# Fitting an antibody to a charged face of an Hsp90 activator homologue

How does a binder hold a surface where acidic and basic side chains lie among small hydrophobic patches? Burying a charge costs it contact with water, so the binder must offer polar partners while fitting the nonpolar surface between them. That is the problem posed by the helices, strands and loops of this site on an Activator of Hsp90 ATPase homologue 1/2-like C-terminal domain-containing protein from unclassified Gemmatimonadota. All structures and binding effects here are computed predictions, not experimental measurements.

Target: MSTRAESDVLVVRRLLPVPRQRVFAAWLDPESLARWMCPGQMTRATAEVDARVGGKFLIVMHHGDLSHEHRGEYLVIEPPSLLSFTWISAATDHQPTVVTVELQERGGGTELTLTHQRLPRARIGAHRSGWTDIVRKLEVELTASK

Starting antibody Fv: VH: QVQLVQSGAEVKKPGSSVKVSCKASGGTVNNFAISWVRQAPGQGLEWMGWIRPLRGWINYAQKFQGRVIITADESSNTAYMELNSLKSEDTAVYYCAKGLRITSGGVTYNLYAIFDIWGQGTMVTVSS VL: DIVLTQTPLSLPVSLGDQASISCRSSQSLLYGIGNTYLHWYLQKPGQSPKLLIYKVSNRFSGVPDRFSGSGSGTDFTLKISRVEAEDLGVYFCSQNSLTQPATFGAGTKLELK

Numbering runs sequentially along each chain. Each round is compared with the parent sequence, the best design up to that point.

## Round 1

Q: What does heavy-chain Y109V do in CDR-H3?

A: Predicted binding is improved. The tyrosine lies against target P30, E31 and A34; valine keeps P30 and E31, while light-chain Y37 gains a hydrogen bond to E31. The smaller side chain may let its neighbours settle around that glutamate. The change joins the parent sequence.

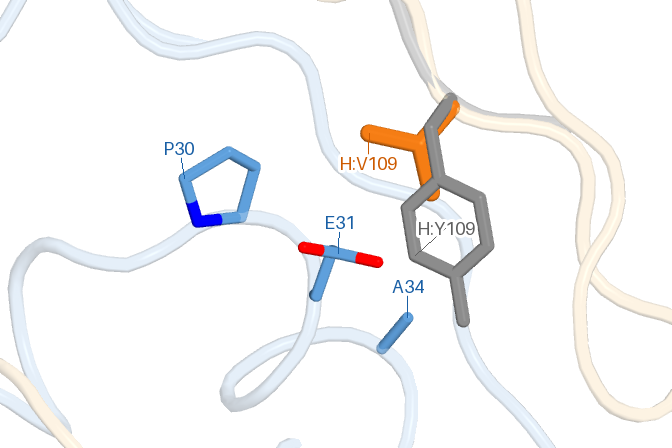
Heavy-chain Y109V beside target P30, E31 and A34, with the old side chain gray, the new one orange and target residues blue. Each close-up shows one of several predicted models, with close polar atoms joined by dashes; the discussion ignores those that don't recur across predictions.

## Round 2

Q: What follows from heavy-chain W57Q in CDR-H2?

A: The design is predicted to bind far worse. Tryptophan covers target strand residues E48, K56, F57 and L58, and glutamine probably cannot replace that broad surface. The variant cannot be placed reliably, so its contacts are uncertain. W57 stays.

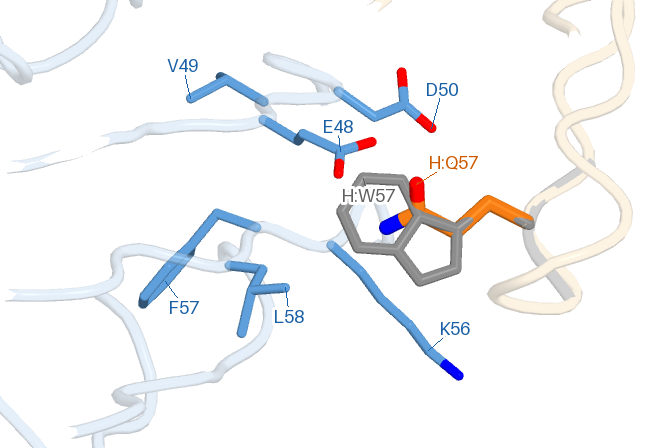
Heavy-chain W57Q, laid onto the earlier design's pose, with target E48, V49, D50, K56, F57 and L58.

## Round 3

Q: How does heavy-chain N31D fare in CDR-H1?

A: Predicted binding is essentially unchanged. Neither residue makes lasting contact with the target, so the added charge presumably faces water. The parent sequence stands.

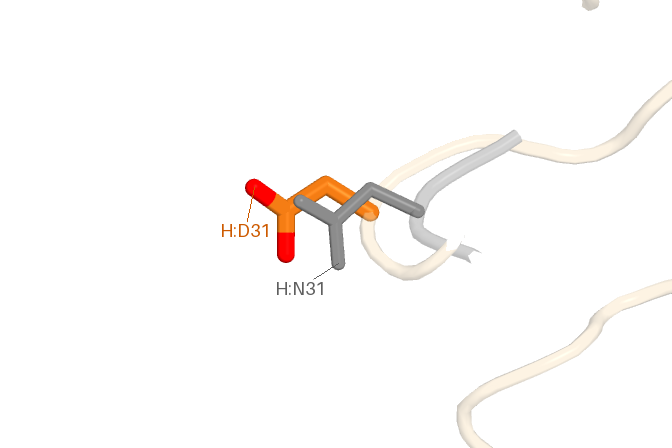
Heavy-chain N31D, with no target residue near enough to draw.

## Round 4

Q: What about light-chain L98K in CDR-L3?

A: Predicted affinity falls sharply. Leucine rests on target L28 and D29, whereas lysine reaches P30 instead and forms no salt bridge with D29. This spot seems to suit a nonpolar side chain better than a long, charged one. The change is dropped.

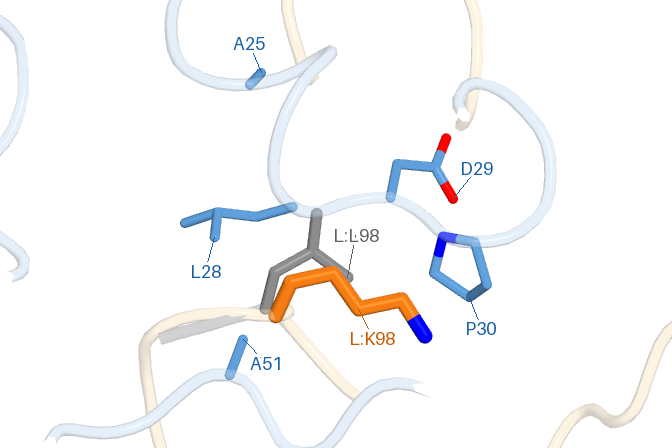
Light-chain L98K with target A25, L28, D29, P30 and A51.

## Round 5

Q: What happens with light-chain T99G, next along that loop?

A: It is predicted to be harmful. Threonine only grazes target L28, A51 and I77. Glycine gains a backbone-to-backbone hydrogen bond with A51, but losing the side chain may loosen the loop enough to outweigh it. T99 stays.

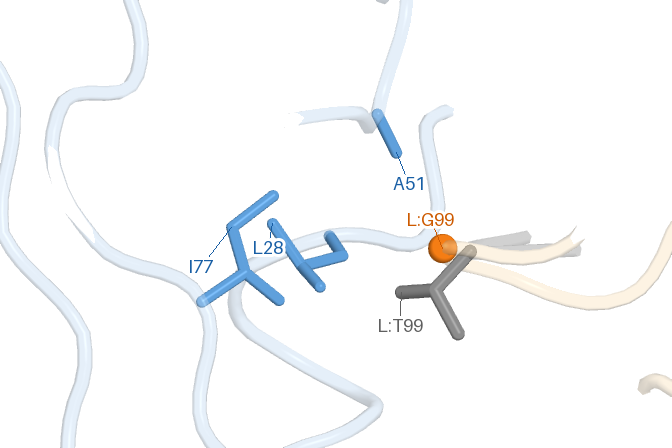
Light-chain T99G with target L28, A51 and I77.

## Round 6

Q: How do heavy-chain R52G in CDR-H2 and light-chain N35K in CDR-L1 fare together?

A: Predicted binding is greatly reduced. Glycine gives up the arginine's salt bridge to target E48. Heavy-chain R55 and W57 also leave E48, meeting target E69 and R71 instead, which suggests a displaced loop. Lysine trades the asparagine's hydrogen bond to target D29 for salt bridges with D29 and E31, but comes near the like charge of target R35. Either change could be responsible, and neither is kept.

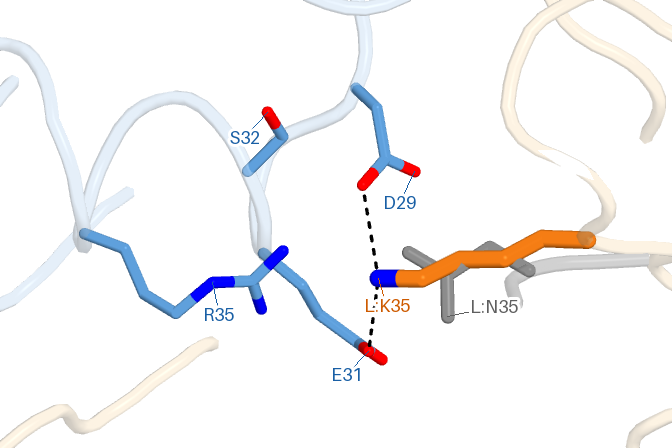
Light-chain N35K with target D29, E31, S32 and R35.

## Round 7

Q: What does heavy-chain N110T do in CDR-H3?

A: Predicted affinity holds about level. A glancing contact with target E48 gives way to one with A47, so neither small polar residue appears to contribute much. The parent sequence is retained.

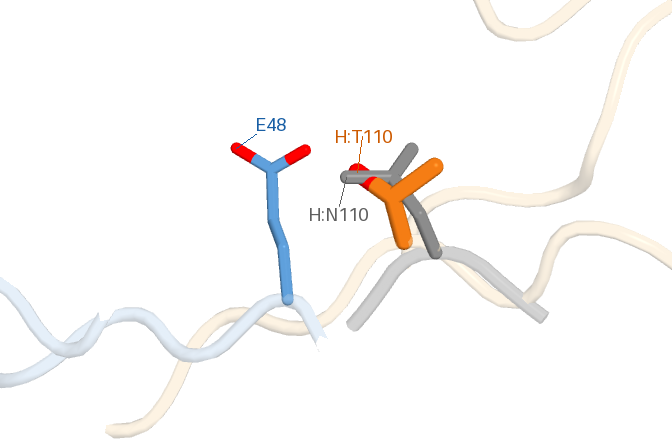
Heavy-chain N110T near target E48.

## Round 8

Q: And light-chain G32D in CDR-L1?

A: The change is predicted to be harmless, with no real gain. Glycine skims target A25, while aspartate lies against target R22 and makes a hydrogen bond to it involving the backbone. The new contacts may only repay the cost of removing water. G32 stays.

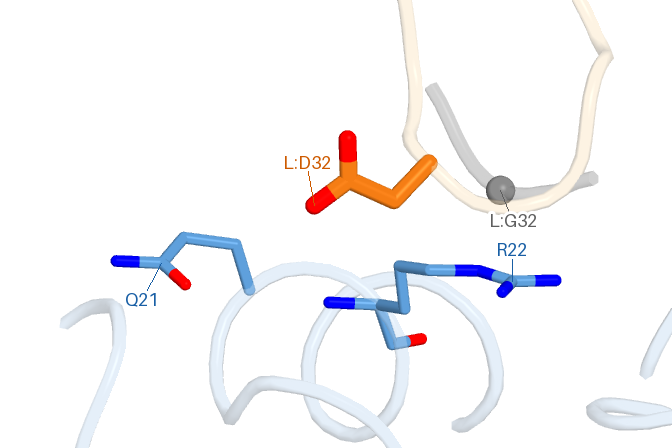
Light-chain G32D near target Q21 and R22, with the old binder laid onto the new pose.

## Round 9

Q: What comes of light-chain T99N?

A: Predicted binding is about unchanged. Asparagine brushes target A51, R52 and I77, much as threonine brushes L28, A51 and I77. One small polar side chain can apparently stand in for another here. The parent sequence keeps threonine.

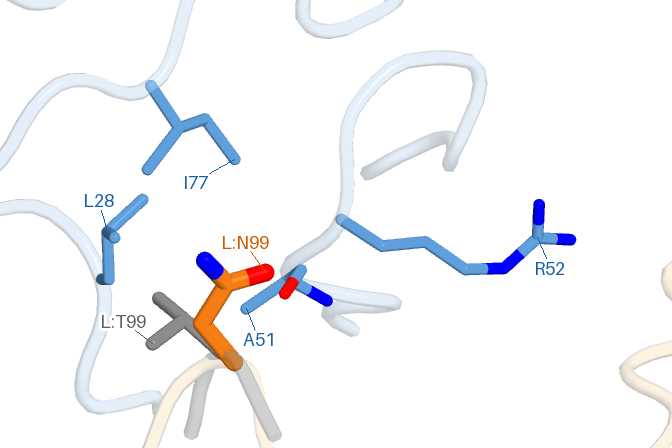
Light-chain T99N with target L28, A51, R52 and I77.

## Round 10

Q: How does light-chain L98P fare?

A: This design is predicted to bind better. Proline keeps leucine's contact with target D29, though not with L28 in this model. In CDR-L1, light-chain I33 gains backbone hydrogen bonds with target S32 and S145 and settles against R35. Unlike lysine, proline is compact and uncharged, and its ring restricts the backbone, which may help seat the neighbouring loop. The change is carried forward.

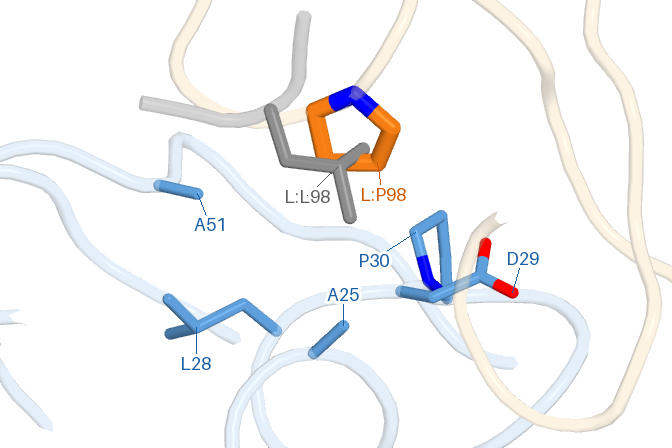
Light-chain L98P with target A25, L28, D29, P30 and A51.

## Round 11

Q: With that proline in place, what does light-chain T99V do?

A: Predicted affinity falls. Threonine now rests on target L28 and A51, but valine holds only L28, and heavy-chain W57 shifts from target L58 to V49. Valine has threonine's shape without its hydroxyl. Together with the glycine and asparagine results, this suggests a preference for a small polar side chain. T99 stays.

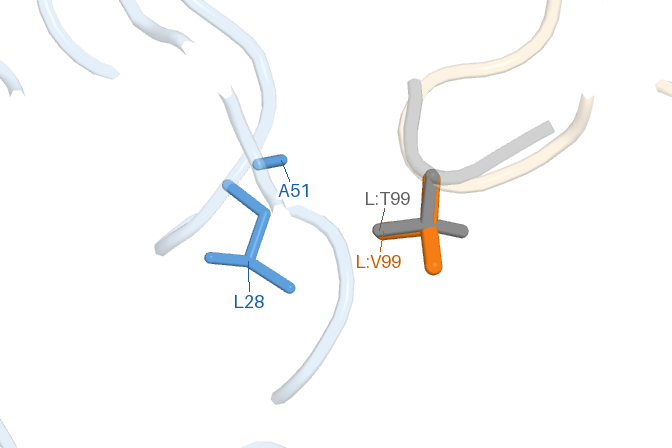
Light-chain T99V with target L28 and A51.

## Round 12

Q: What results from pairing heavy-chain N59D in CDR-H2 with light-chain N35Y?

A: The pair is predicted to be very harmful. Heavy-chain N59 hydrogen-bonds to target D50; aspartate puts a like charge beside D50, despite gaining a salt bridge to target R52. Light-chain N35 hydrogen-bonds to target D29 and S32; tyrosine instead spreads over D29, E31, S32 and R35, bonding to R35, while light-chain I33 loses its S32 bond and R35 contact. Repulsion and crowding are both plausible, and this round cannot separate them. Both changes are dropped.

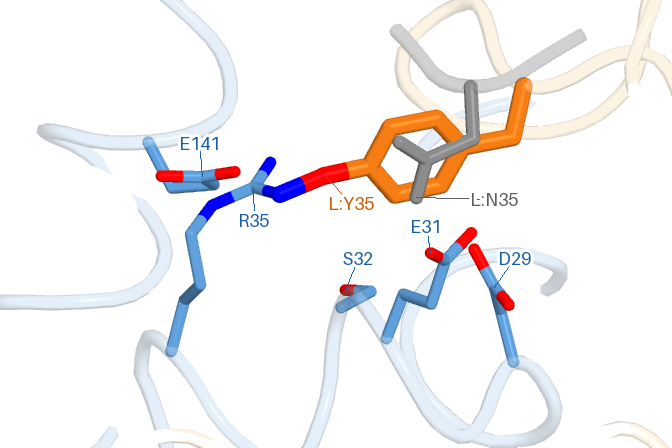
Light-chain N35Y with target D29, E31, S32, R35 and E141.

## Round 13

Q: What is the effect of heavy-chain R55N in CDR-H2?

A: Predicted binding is reduced. Arginine forms a salt bridge with target E48 and lies along L58, whereas asparagine offers only a hydrogen bond to E48. Both charge and reach probably matter. R55 stays.

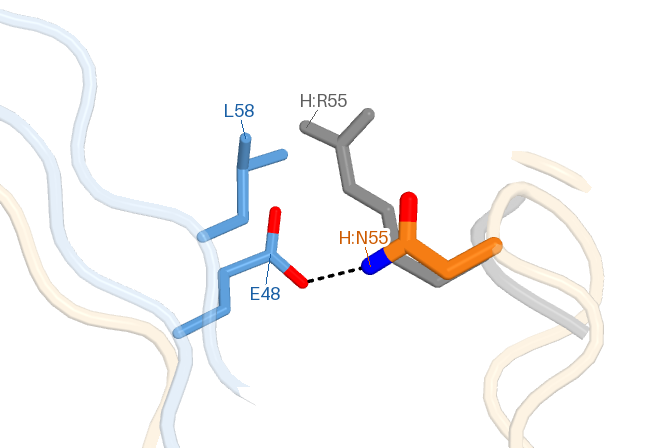
Heavy-chain R55N with target E48 and L58.

## Round 14

Q: What about heavy-chain G106E in CDR-H3?

A: Predicted affinity scarcely moves. Glycine passes lightly over target T43, R44 and A45, and glutamate only skirts T43 and R44. No salt bridge forms with R44, so a nearby opposite charge is apparently not enough. The parent sequence stands.

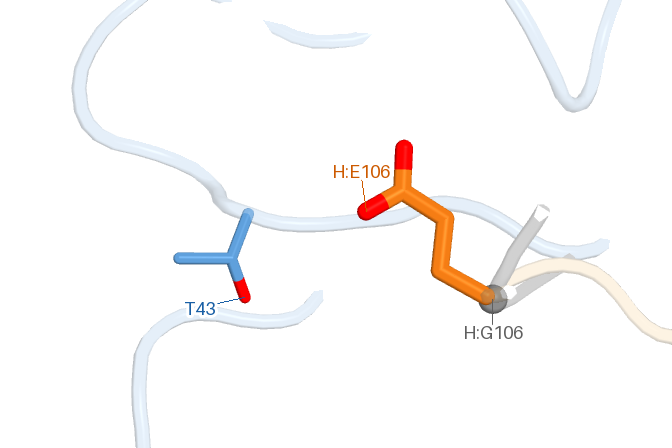
Heavy-chain G106E near target T43.

## Round 15

Q: How do heavy-chain V107A in CDR-H3 and light-chain Y31V in CDR-L1 fare together?

A: Predicted binding is improved. Alanine gives up valine's contact with target A34 and just reaches R44 and T46. The light-chain valine only brushes target A25 and D29, where tyrosine lay firmly. Meanwhile, heavy-chain W57 gains contact with target V49, and heavy-chain L111 with E31. Less bulk may allow a better fit elsewhere, but neither change can be credited alone. Both enter the parent sequence.

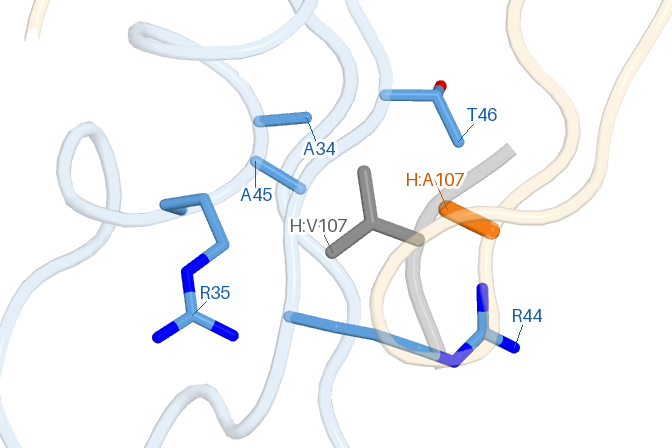
Heavy-chain V107A with target A34, R35, R44, A45 and T46.

## Round 16

Q: What happens when heavy-chain Y112F in CDR-H3 accompanies the reversal, light-chain V31Y?

A: Predicted binding is about unchanged. Phenylalanine lacks the hydroxyl that bonds to target E48 and only grazes E48 and V49. The restored light-chain tyrosine lies against target A25, L28 and D29. The effects may cancel, or both may be small. Neither change is kept.

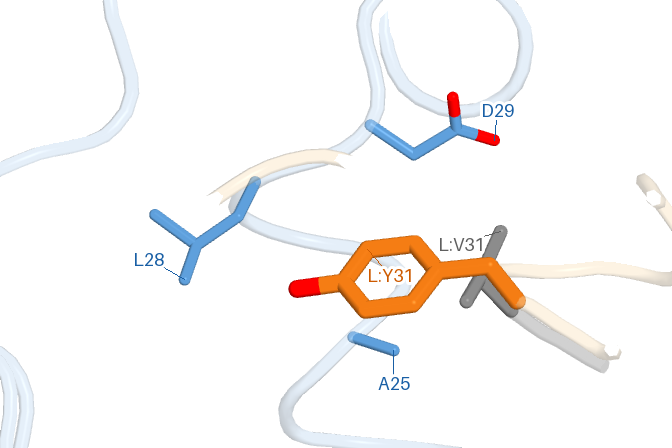
Light-chain V31Y with target A25, L28 and D29.

## The resulting design

The best design comes from round 15 and carries heavy-chain V107A and Y109V with light-chain Y31V and L98P. It is predicted to bind far better than the starting antibody, with a confidently modelled interface.

Final sequence: VH: QVQLVQSGAEVKKPGSSVKVSCKASGGTVNNFAISWVRQAPGQGLEWMGWIRPLRGWINYAQKFQGRVIITADESSNTAYMELNSLKSEDTAVYYCAKGLRITSGGATVNLYAIFDIWGQGTMVTVSS VL: DIVLTQTPLSLPVSLGDQASISCRSSQSLLVGIGNTYLHWYLQKPGQSPKLLIYKVSNRFSGVPDRFSGSGSGTDFTLKISRVEAEDLGVYFCSQNSPTQPATFGAGTKLELK

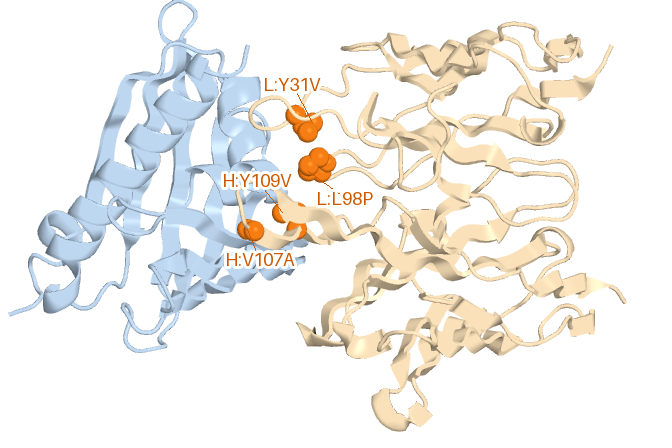
The whole final complex, with the target pale blue, the binder pale orange and side chains that differ from the start as orange spheres.

## What this target wants

On the target's strands, the predictions favor a broad aromatic at heavy-chain 57 and a long, positive side chain at heavy-chain 55, paired with target E48. Heavy-chain R52 and Y112 also bond to E48, and heavy-chain W50 and N59 meet target D50, though none of these is tested alone.

Around target D29, E31 and S32, the modelled interface rests on hydrogen bonds from light-chain N35 and Y37, a salt bridge from light-chain K55, and packing by light-chain I33 and heavy-chain L111. The predictions favor proline at light-chain 98, a small polar residue at light-chain 99 and valine over tyrosine at heavy-chain 109. Smaller residues at heavy-chain 107 and light-chain 31 are favored as a pair.

They disfavor glutamine at heavy-chain 57, asparagine at heavy-chain 55, lysine at light-chain 98, and glycine or valine at light-chain 99. They also disfavor both combinations that replace light-chain N35, each of which brings like charges together. Acidic residues added at the fringe bring no predicted gain.